# Ranking nanobody variants against a CdiI immunity protein

The starting design was a 121-residue nanobody (VHH) with no clear way of sitting on its target: the prediction could not place it with confidence. That target was a bacterial CdiI immunity protein domain-containing protein, and the sequence used may be just one domain of it. All structures and outcomes here were computed, not measured in an assay.

Target sequence: MRVGKHTIFMIKFITDFINGEIERYFFDLDYSAYVIEHFPHMEYENSELADKFAHTVDRAYELGTSPGLSDEEFRMEIANAFNEWLGEKRPNLI

Starting nanobody: QVQLVESGGGMVQPGGSLRLSCAASGFISQFAWMSWVRRAPGKGPEWVSTIFVGWDITSYADSVKGRFTISRDNAKNTLYLQMNSLKPEDTALYYCARERARLGKPAFDHWGQGTQVTVSS

Predicted structure:
Amino acid sequence: MRVGKHTIFMIKFITDFINGEIERYFFDLDYSAYVIEHFPHMEYENSELADKFAHTVDRAYELGTSPGLSDEEFRMEIANAFNEWLGEKRPNLI
Amino acid sequence: QVQLVESGGGMVQPGGSLRLSCAASGFISQFAWMSWVRRAPGKGPEWVSTIFVGWDITSYADSVKGRFTISRDNAKNTLYLQMNSLKPEDTALYYCARERARLGKPAFDHWGQGTQVTVSS
Repeated sequence: MRVGKHTIFMIKFITDFINGEIERYFFDLDYSAYVIEHFPHMEYENSELADKFAHTVDRAYELGTSPGLSDEEFRMEIANAFNEWLGEKRPNLI
Repeated sequence: QVQLVESGGGMVQPGGSLRLSCAASGFISQFAWMSWVRRAPGKGPEWVSTIFVGWDITSYADSVKGRFTISRDNAKNTLYLQMNSLKPEDTALYYCARERARLGKPAFDHWGQGTQVTVSS
């Protein structure tokens, strides 16, 4: 899969959260600013992939502000949306 | 703890090719960023290439771009580095490592033992 540098930045930022490298607080602190900064460039890089980001990850983020979700439940919701965004995960992953 | 085992190193003439392998024997995440890092004698580690495992998103150091290809085998829990057009400057101990990204500062955990690549006439 070929992706541009702004899309790669967002992939890395989101996977840092999914993998537990950054906590919910820090993810929330930067998320909206990063979307504002990077999304227009992501659209230029690959408009279909950017549109899918909006309907998967960004939607999950907005809905994940629901009361009662633990940080782990929220992380799982973001992981599920990420899988939907980039499509079916490849077998035999390292 | 994950065990990583590199293999495929050896001696080769300039312009030659080698394929390095990194076999993993433990925890696997589709969200993992895996890297090749090399260390020439008397020098610090140099990042070579990274792959985002689940979706095969790749990146390369400028010094190897167009000559090296990182990949993985979807059946074998194994990461590869295909090295073509090898130069004496590529002589180094090559390591496979799991990358942990932190706010633009990559850090590596889970190293293999390394495999030696020697490019000389």

Residues are numbered sequentially along each chain, not by an antibody scheme. Each variant was made from the best design so far, called the template, and compared with it.

1. S29R/G54R was a poorer predicted binder than the starting design. The mutations put long, positively charged arginines in place of a small serine in CDR1 and a glycine in CDR2. Neither design had a reliable placement on the target, so contacts could not explain the drop. The starting design remained the template.

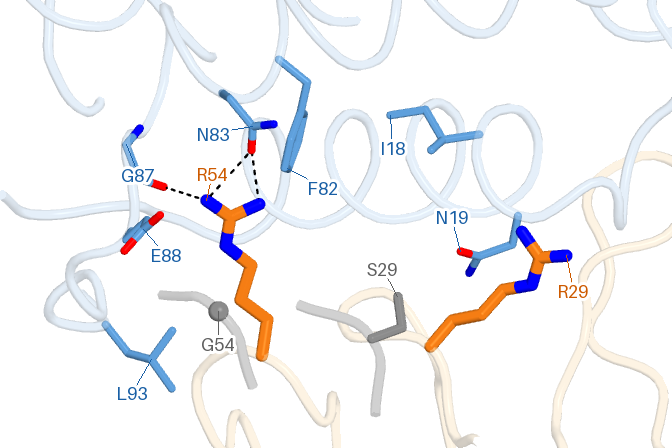
Binder mutations S29R and G54R, with old side chains in gray, new ones in orange, and target residues including I18, N19, F82 and N83 in blue. Only one of the repeated predictions is pictured each time, with dashes for its possible hydrogen bonds; only those that persist from model to model count as bonds in the text.

2. With F52K/L103I, predicted affinity fell. An aromatic ring in CDR2 became a charged lysine, while a CDR3 leucine became its differently branched isomer. The binding position was uncertain before and after, leaving no structural basis for blaming either mutation, and both were dropped.

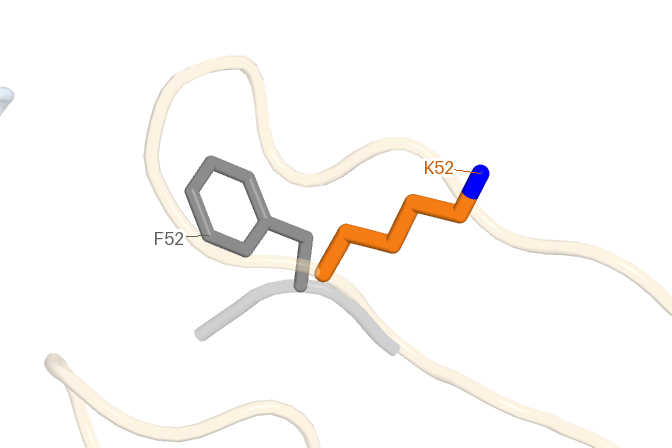
Binder mutation F52K, with the old binder laid over the new pose and no target residue near enough to draw.

3. F31L/W33P was predicted to be damaging. It removed two aromatic side chains from CDR1 and introduced a proline, which restricts the backbone and lacks an amide hydrogen to donate. Either change could have mattered, but the complex was still too uncertain to show how. The template stayed as it was.

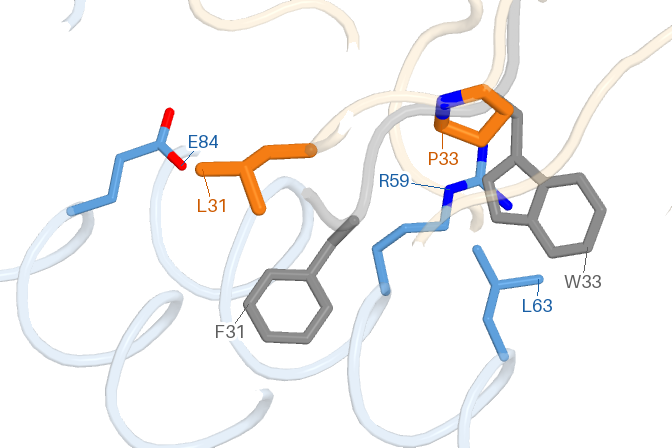
Binder mutations F31L and W33P near target R59, L63 and E84, with the old binder laid over the new pose.

4. F31Y raised predicted affinity sharply. The nanobody now took up a well-defined position, with its Y31 in CDR1 lying against the target's helical residues T15, I18, F82 and N83. The tyrosine hydrogen-bonded to target N83 through its side chain and to target N19 through its backbone. Tyrosine keeps the ring of phenylalanine and adds a hydroxyl, which suits a greasy patch with a polar edge. That extra hydrogen bond plausibly helped fix one orientation. This variant became the template.

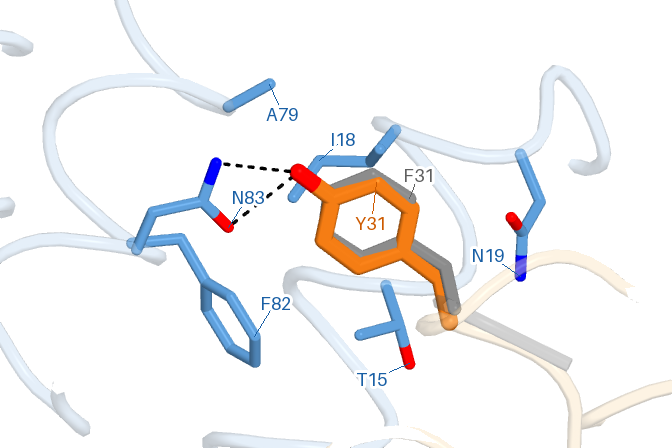
Binder mutation F31Y among target T15, I18, N19, A79, F82 and N83.

5. R100F was predicted to be tolerated, with no clear gain or loss. In CDR3, R100 had rested against target E21 and formed a salt bridge with it. Phenylalanine kept the contact without the charge pairing, and binder R102 gained a contact with target K12. The salt bridge therefore seemed dispensable, or its loss was offset by the new packing. The template kept R100.

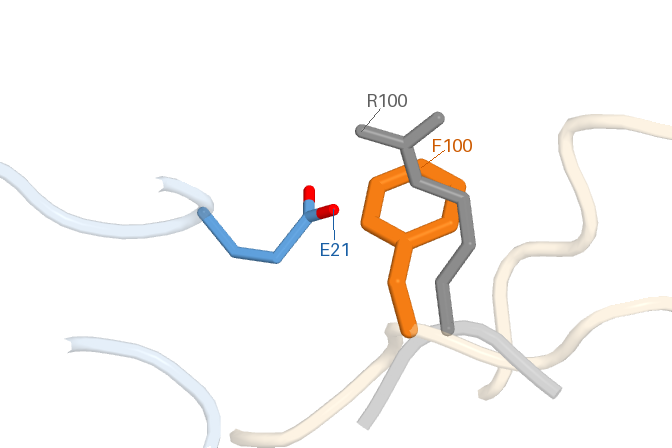
Binder mutation R100F beside target E21.

6. Q30L left predicted affinity about the same. The CDR1 glutamine had only grazed target N83 and R90, whereas leucine settled against target K89. A leucine can lie along the hydrocarbon stem of a lysine, but such a contact with a flexible side chain may be worth little. The mutation was not kept.

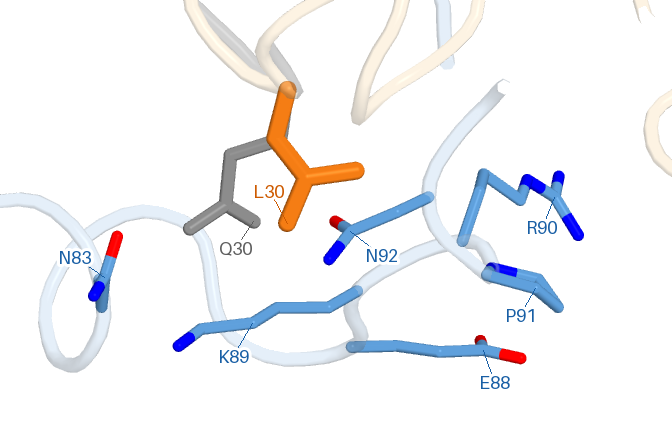
Binder mutation Q30L with nearby target residues including N83, K89 and R90.

7. W55Y/A101Y was a much poorer predicted binder. In the template, W55 of CDR2 lay against target F82, N83, L86 and K89 and donated a hydrogen bond to the backbone of target G87. Binder A101, in CDR3, only just reached target K12 and D16. With tyrosine at both positions, the nanobody lost its defined placement. A smaller ring at 55 or crowding at 101 could have been responsible, and this variant alone could not separate them. Both were discarded.

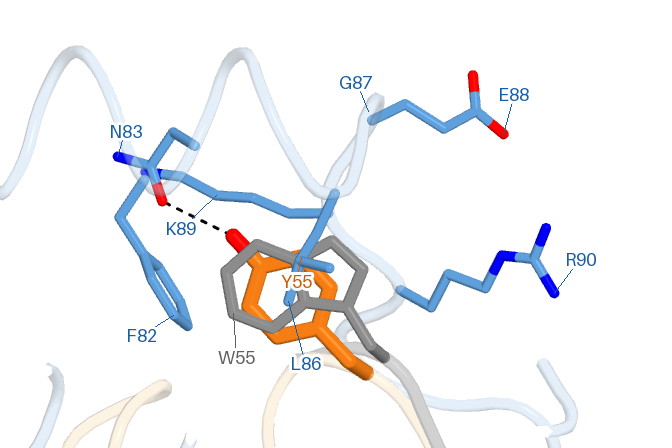
Binder mutation W55Y with target residues including F82, N83, L86, G87, K89 and R90.

8. W55Y/R100F was expected to reduce affinity greatly. Again the complex could not be placed reliably. Because R100F alone had been tolerated on this template, the comparison pointed to W55Y. Tyrosine is aromatic and can donate a hydrogen bond, but its ring is smaller than tryptophan's and its donor sits elsewhere. It probably could not both cover the target's F82 and L86 patch and reach the G87 backbone. The template was unchanged.

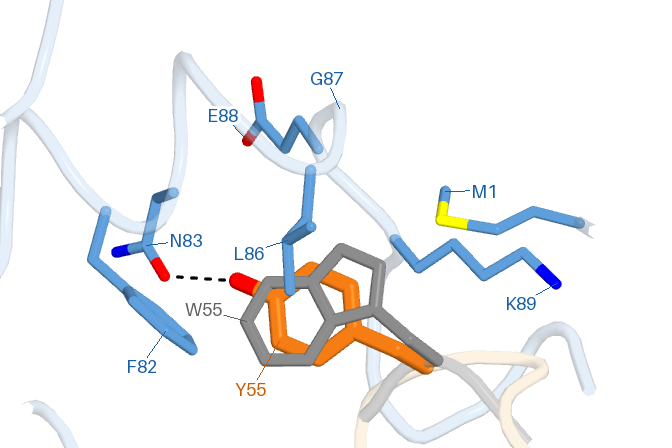
Binder mutation W55Y with target residues including M1, F82, L86, G87 and K89.

9. Predicted affinity fell steeply with W33H. This CDR1 tryptophan had pressed against I11 and K12 on a target helix while hydrogen-bonding to T15, about a turn further along. The histidine variant had no dependable binding position. Histidine offers a ring nitrogen for hydrogen bonding but much less nonpolar surface, suggesting that the size and reach of tryptophan mattered. W33 stayed.

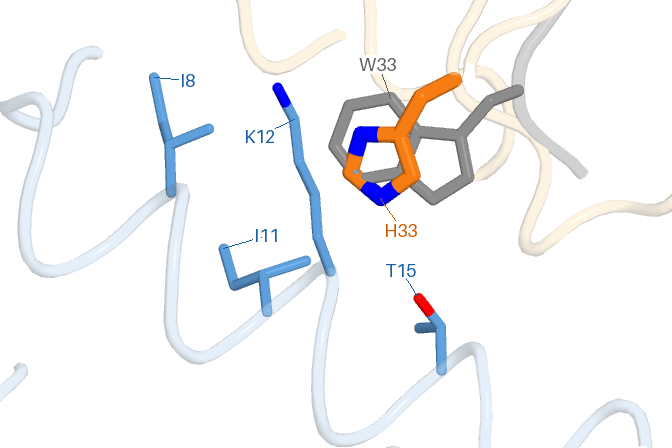
Binder mutation W33H next to target I8, I11, K12 and T15.

10. L103M was predicted to be neutral. The CDR3 leucine had touched an aromatic cluster on the target, made of F9, F13 and Y34, and methionine retained only the contact with Y34. Losing the others at no evident cost suggested that this position contributed little, or that another hydrophobic side chain served about as well. The template kept leucine.

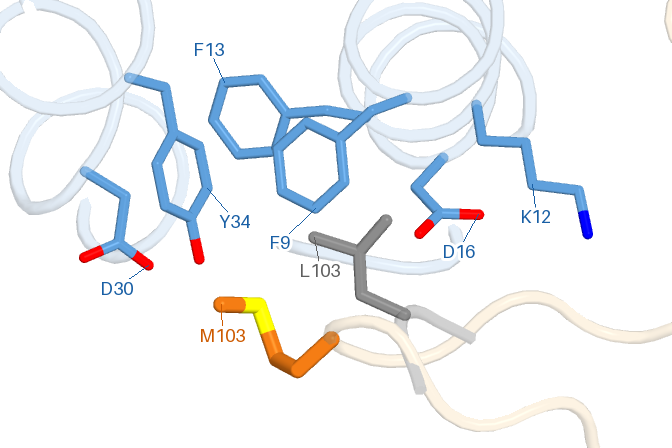
Binder mutation L103M with target residues including F9, F13 and Y34.

11. F52I was predicted to be severely damaging. The CDR2 phenylalanine had rested on target I11, T15 and F82, spanning two helical stretches, and with isoleucine the nanobody no longer docked convincingly. Isoleucine is still hydrophobic, so greasiness alone was apparently not enough. Its shorter reach, or its branch right next to the backbone, may have fitted poorly. The mutation was dropped.

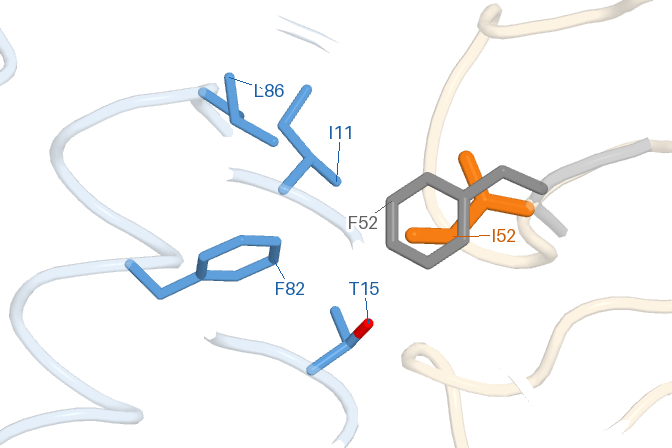
Binder mutation F52I among target I11, T15, F82 and L86.

12. Y31N gave a far poorer predicted binder. The tyrosine's packing against target T15, I18, F82 and N83, along with its hydrogen bonds, gave way to an uncertain complex. Asparagine can form hydrogen bonds but has no ring, while the original phenylalanine had the ring but no hydroxyl. Since neither supported a defined placement, the site seemed to need both features together. Y31 was retained.

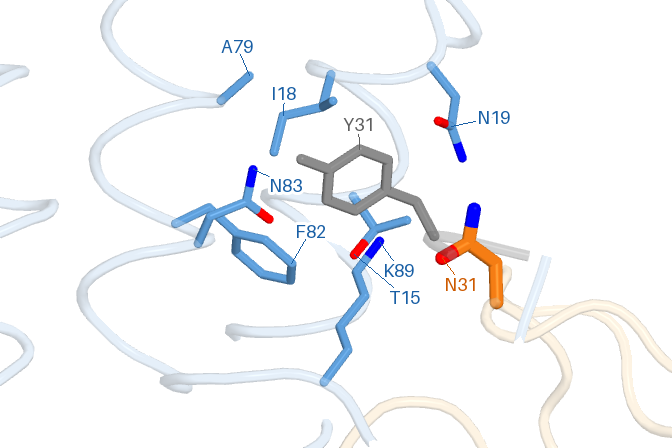
Binder mutation Y31N with target residues including T15, I18, N19, F82 and N83.

13. G54A caused a large fall in predicted affinity. The CDR2 glycine had made only glancing contact with target K89 and R90, yet adding a methyl group left the nanobody without a settled position. Those light contacts did not explain so large an effect. Glycine can adopt backbone angles that other residues find costly, so alanine may have distorted the loop carrying the neighbouring W55. The template kept glycine.

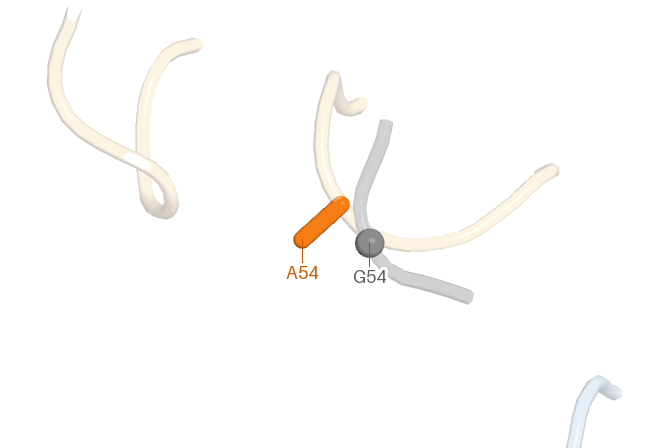
Binder mutation G54A, with no target residue near enough to draw.

14. F52L/A101L was expected to enhance affinity greatly. Where binder A101 had scarcely reached target K12 and D16, L101 nestled against target F9, K12 and F13 and made a backbone hydrogen bond to D16. Binder L52, meanwhile, only brushed target I11, T15, F82 and L86, a looser fit than phenylalanine's. The whole nanobody shifted: its S29 gained a hydrogen bond to target N19, its R98 formed a salt bridge with target E21, and its L103 let go of target F9. Filling the aromatic patch with L101 is an appealing explanation, but neither mutation was tried alone. Leucine at 52, which branches further from the backbone than isoleucine, may have helped the shift. Both mutations entered the template.

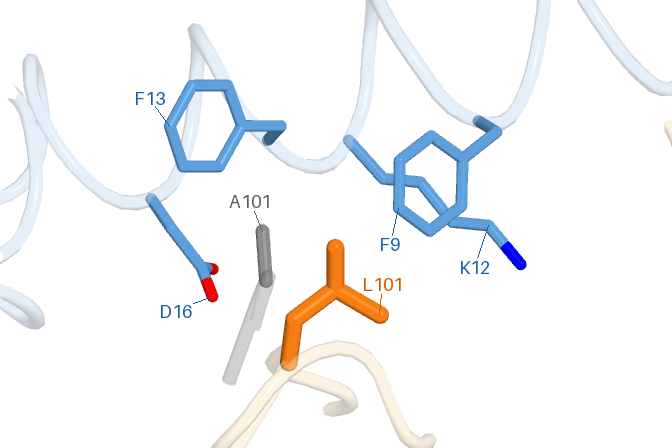
Binder mutation A101L near target F9, K12, F13 and D16, with the old binder laid over the new pose.

15. R100F, made on this template, was predicted to be advantageous. As in variant 5, phenylalanine stayed against target E21 and gave up the salt bridge, so the local contacts did not explain the different outcome. The surroundings had changed, however, because binder R98 now paired with E21 too. That may have made the charge at 100 redundant and left the position free to benefit from a flat packing surface. R100F was carried forward.

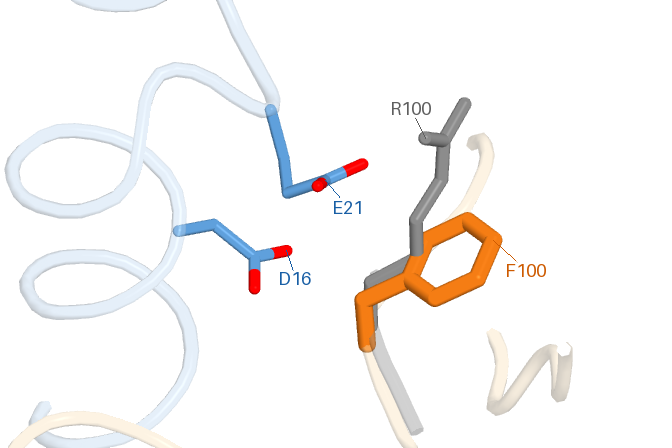
Binder mutation R100F beside target D16 and E21.

16. With W33Y, predicted affinity dropped sharply. Tyrosine still touched target K12 but lost tryptophan's contact with target I11 and its hydrogen bond to target T15, and the nanobody moved on the surface. Together with W33H, this suggested that a single polar ring could not replace the fused rings of tryptophan, which supplied broad packing and a well-placed donor at once. The template kept W33.

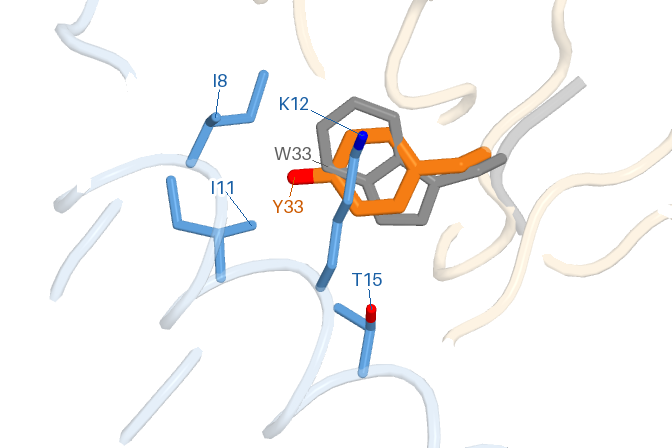
Binder mutation W33Y next to target I8, I11, K12 and T15.

17. S29D/R98I was predicted to be strongly damaging. Aspartate at binder position 29 still touched target N19 but lost serine's hydrogen bond. Isoleucine at 98 gave up the salt bridge with target E21 and found no lasting contact in its place. Elsewhere, binder W33 and I57 picked up target I8 and I11 respectively, while binder W55 lost target N83. With F100 already present, neither arginine that had paired with E21 remained, which may have been costly, though the two mutations' effects could not be separated. Neither was kept.

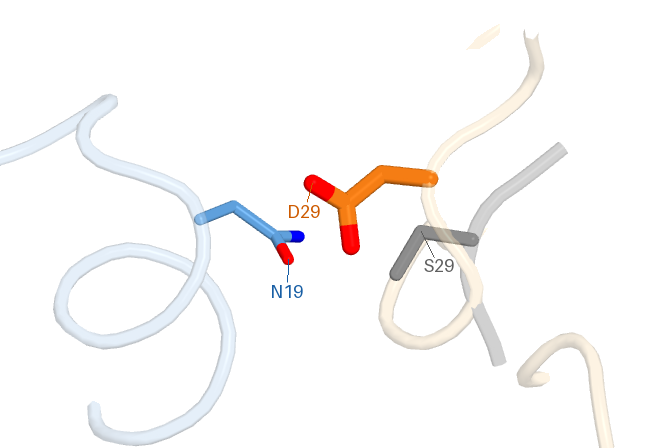
Binder mutation S29D beside target N19.

18. V53L/D56G was a better predicted binder. Neither new CDR2 residue held a consistent contact with the target. Binder V53 had made none either, and D56 had only skimmed target K89, R90 and N92. The gains appeared elsewhere: binder W33 reached target I8, and in the nanobody's framework, S71 met target I94 while R72 hydrogen-bonded to the backbone of target R90. The effect was probably indirect, perhaps a reshaping of CDR2 that let the target's terminal loop lie closer, and could not be assigned to either mutation alone. Both were kept.

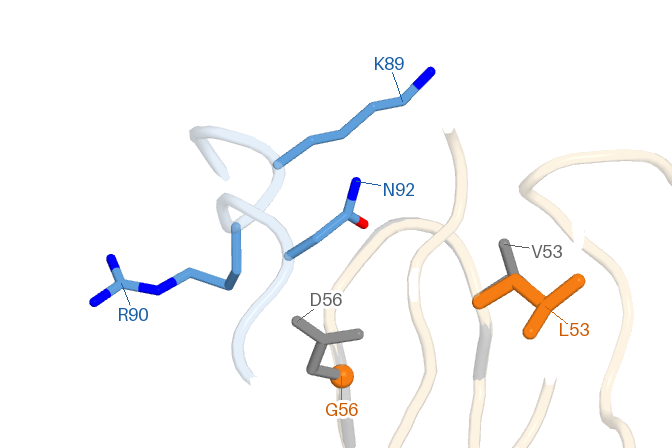
Binder mutations V53L and D56G with target K89, R90 and N92.

Variant 18 was the best design overall. It carried F31Y/F52L/V53L/D56G/R100F/A101L relative to the start, was a far better predicted binder, and had a confidently modelled interface.

Final nanobody: QVQLVESGGGMVQPGGSLRLSCAASGFISQYAWMSWVRRAPGKGPEWVSTILLGWGITSYADSVKGRFTISRDNAKNTLYLQMNSLKPEDTALYYCAREFLRLGKPAFDHWGQGTQVTVSS

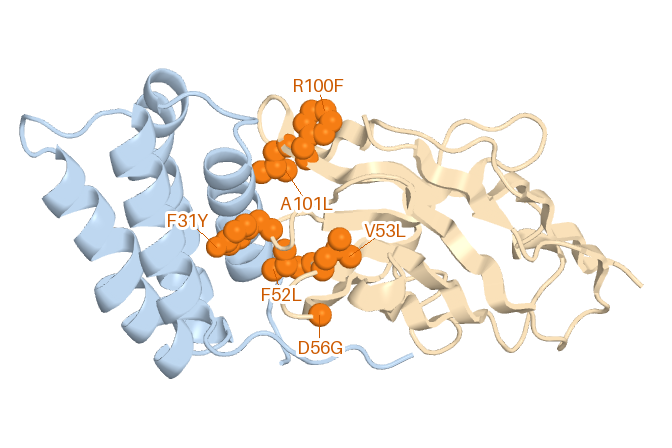
The whole final complex, with the target in pale blue, the binder in pale orange and side chains that differ from the start as orange spheres.

Against this target, the predictions favor three aromatic anchors on the binder, each combining packing with a hydrogen bond. Y31 sits among target T15, I18 and F82 and bonds to N83. W33 covers target I8, I11 and K12 and bonds to T15. W55 lies over target F82, L86 and K89 and bonds to the backbone of G87. Leucines at binder positions 52 and 101 are favored as a pair, with L101 against target F9 and F13.

Around that core, the modelled interface uses polar partners: binder S29 for target N19, binder R98 for target E21, and binder E99 for target K12. Phenylalanine at 100 was favored only on the template where R98 already paired with E21. In CDR2, the predictions favor L53 and G56 together, and glycine at 54, whose backbone bonds to that of target R90 in the final complex. Binder framework residues 71 to 74 extend the interface along the target's terminal loop.

The predictions argue against smaller rings at binder positions 33 and 55, losing either the ring or the hydroxyl at 31, isoleucine at 52, even a small side chain at 54, and the combination S29D/R98I. Positions 30 and 103 look more forgiving, though only leucine at 30 and methionine at 103 were tried on their own.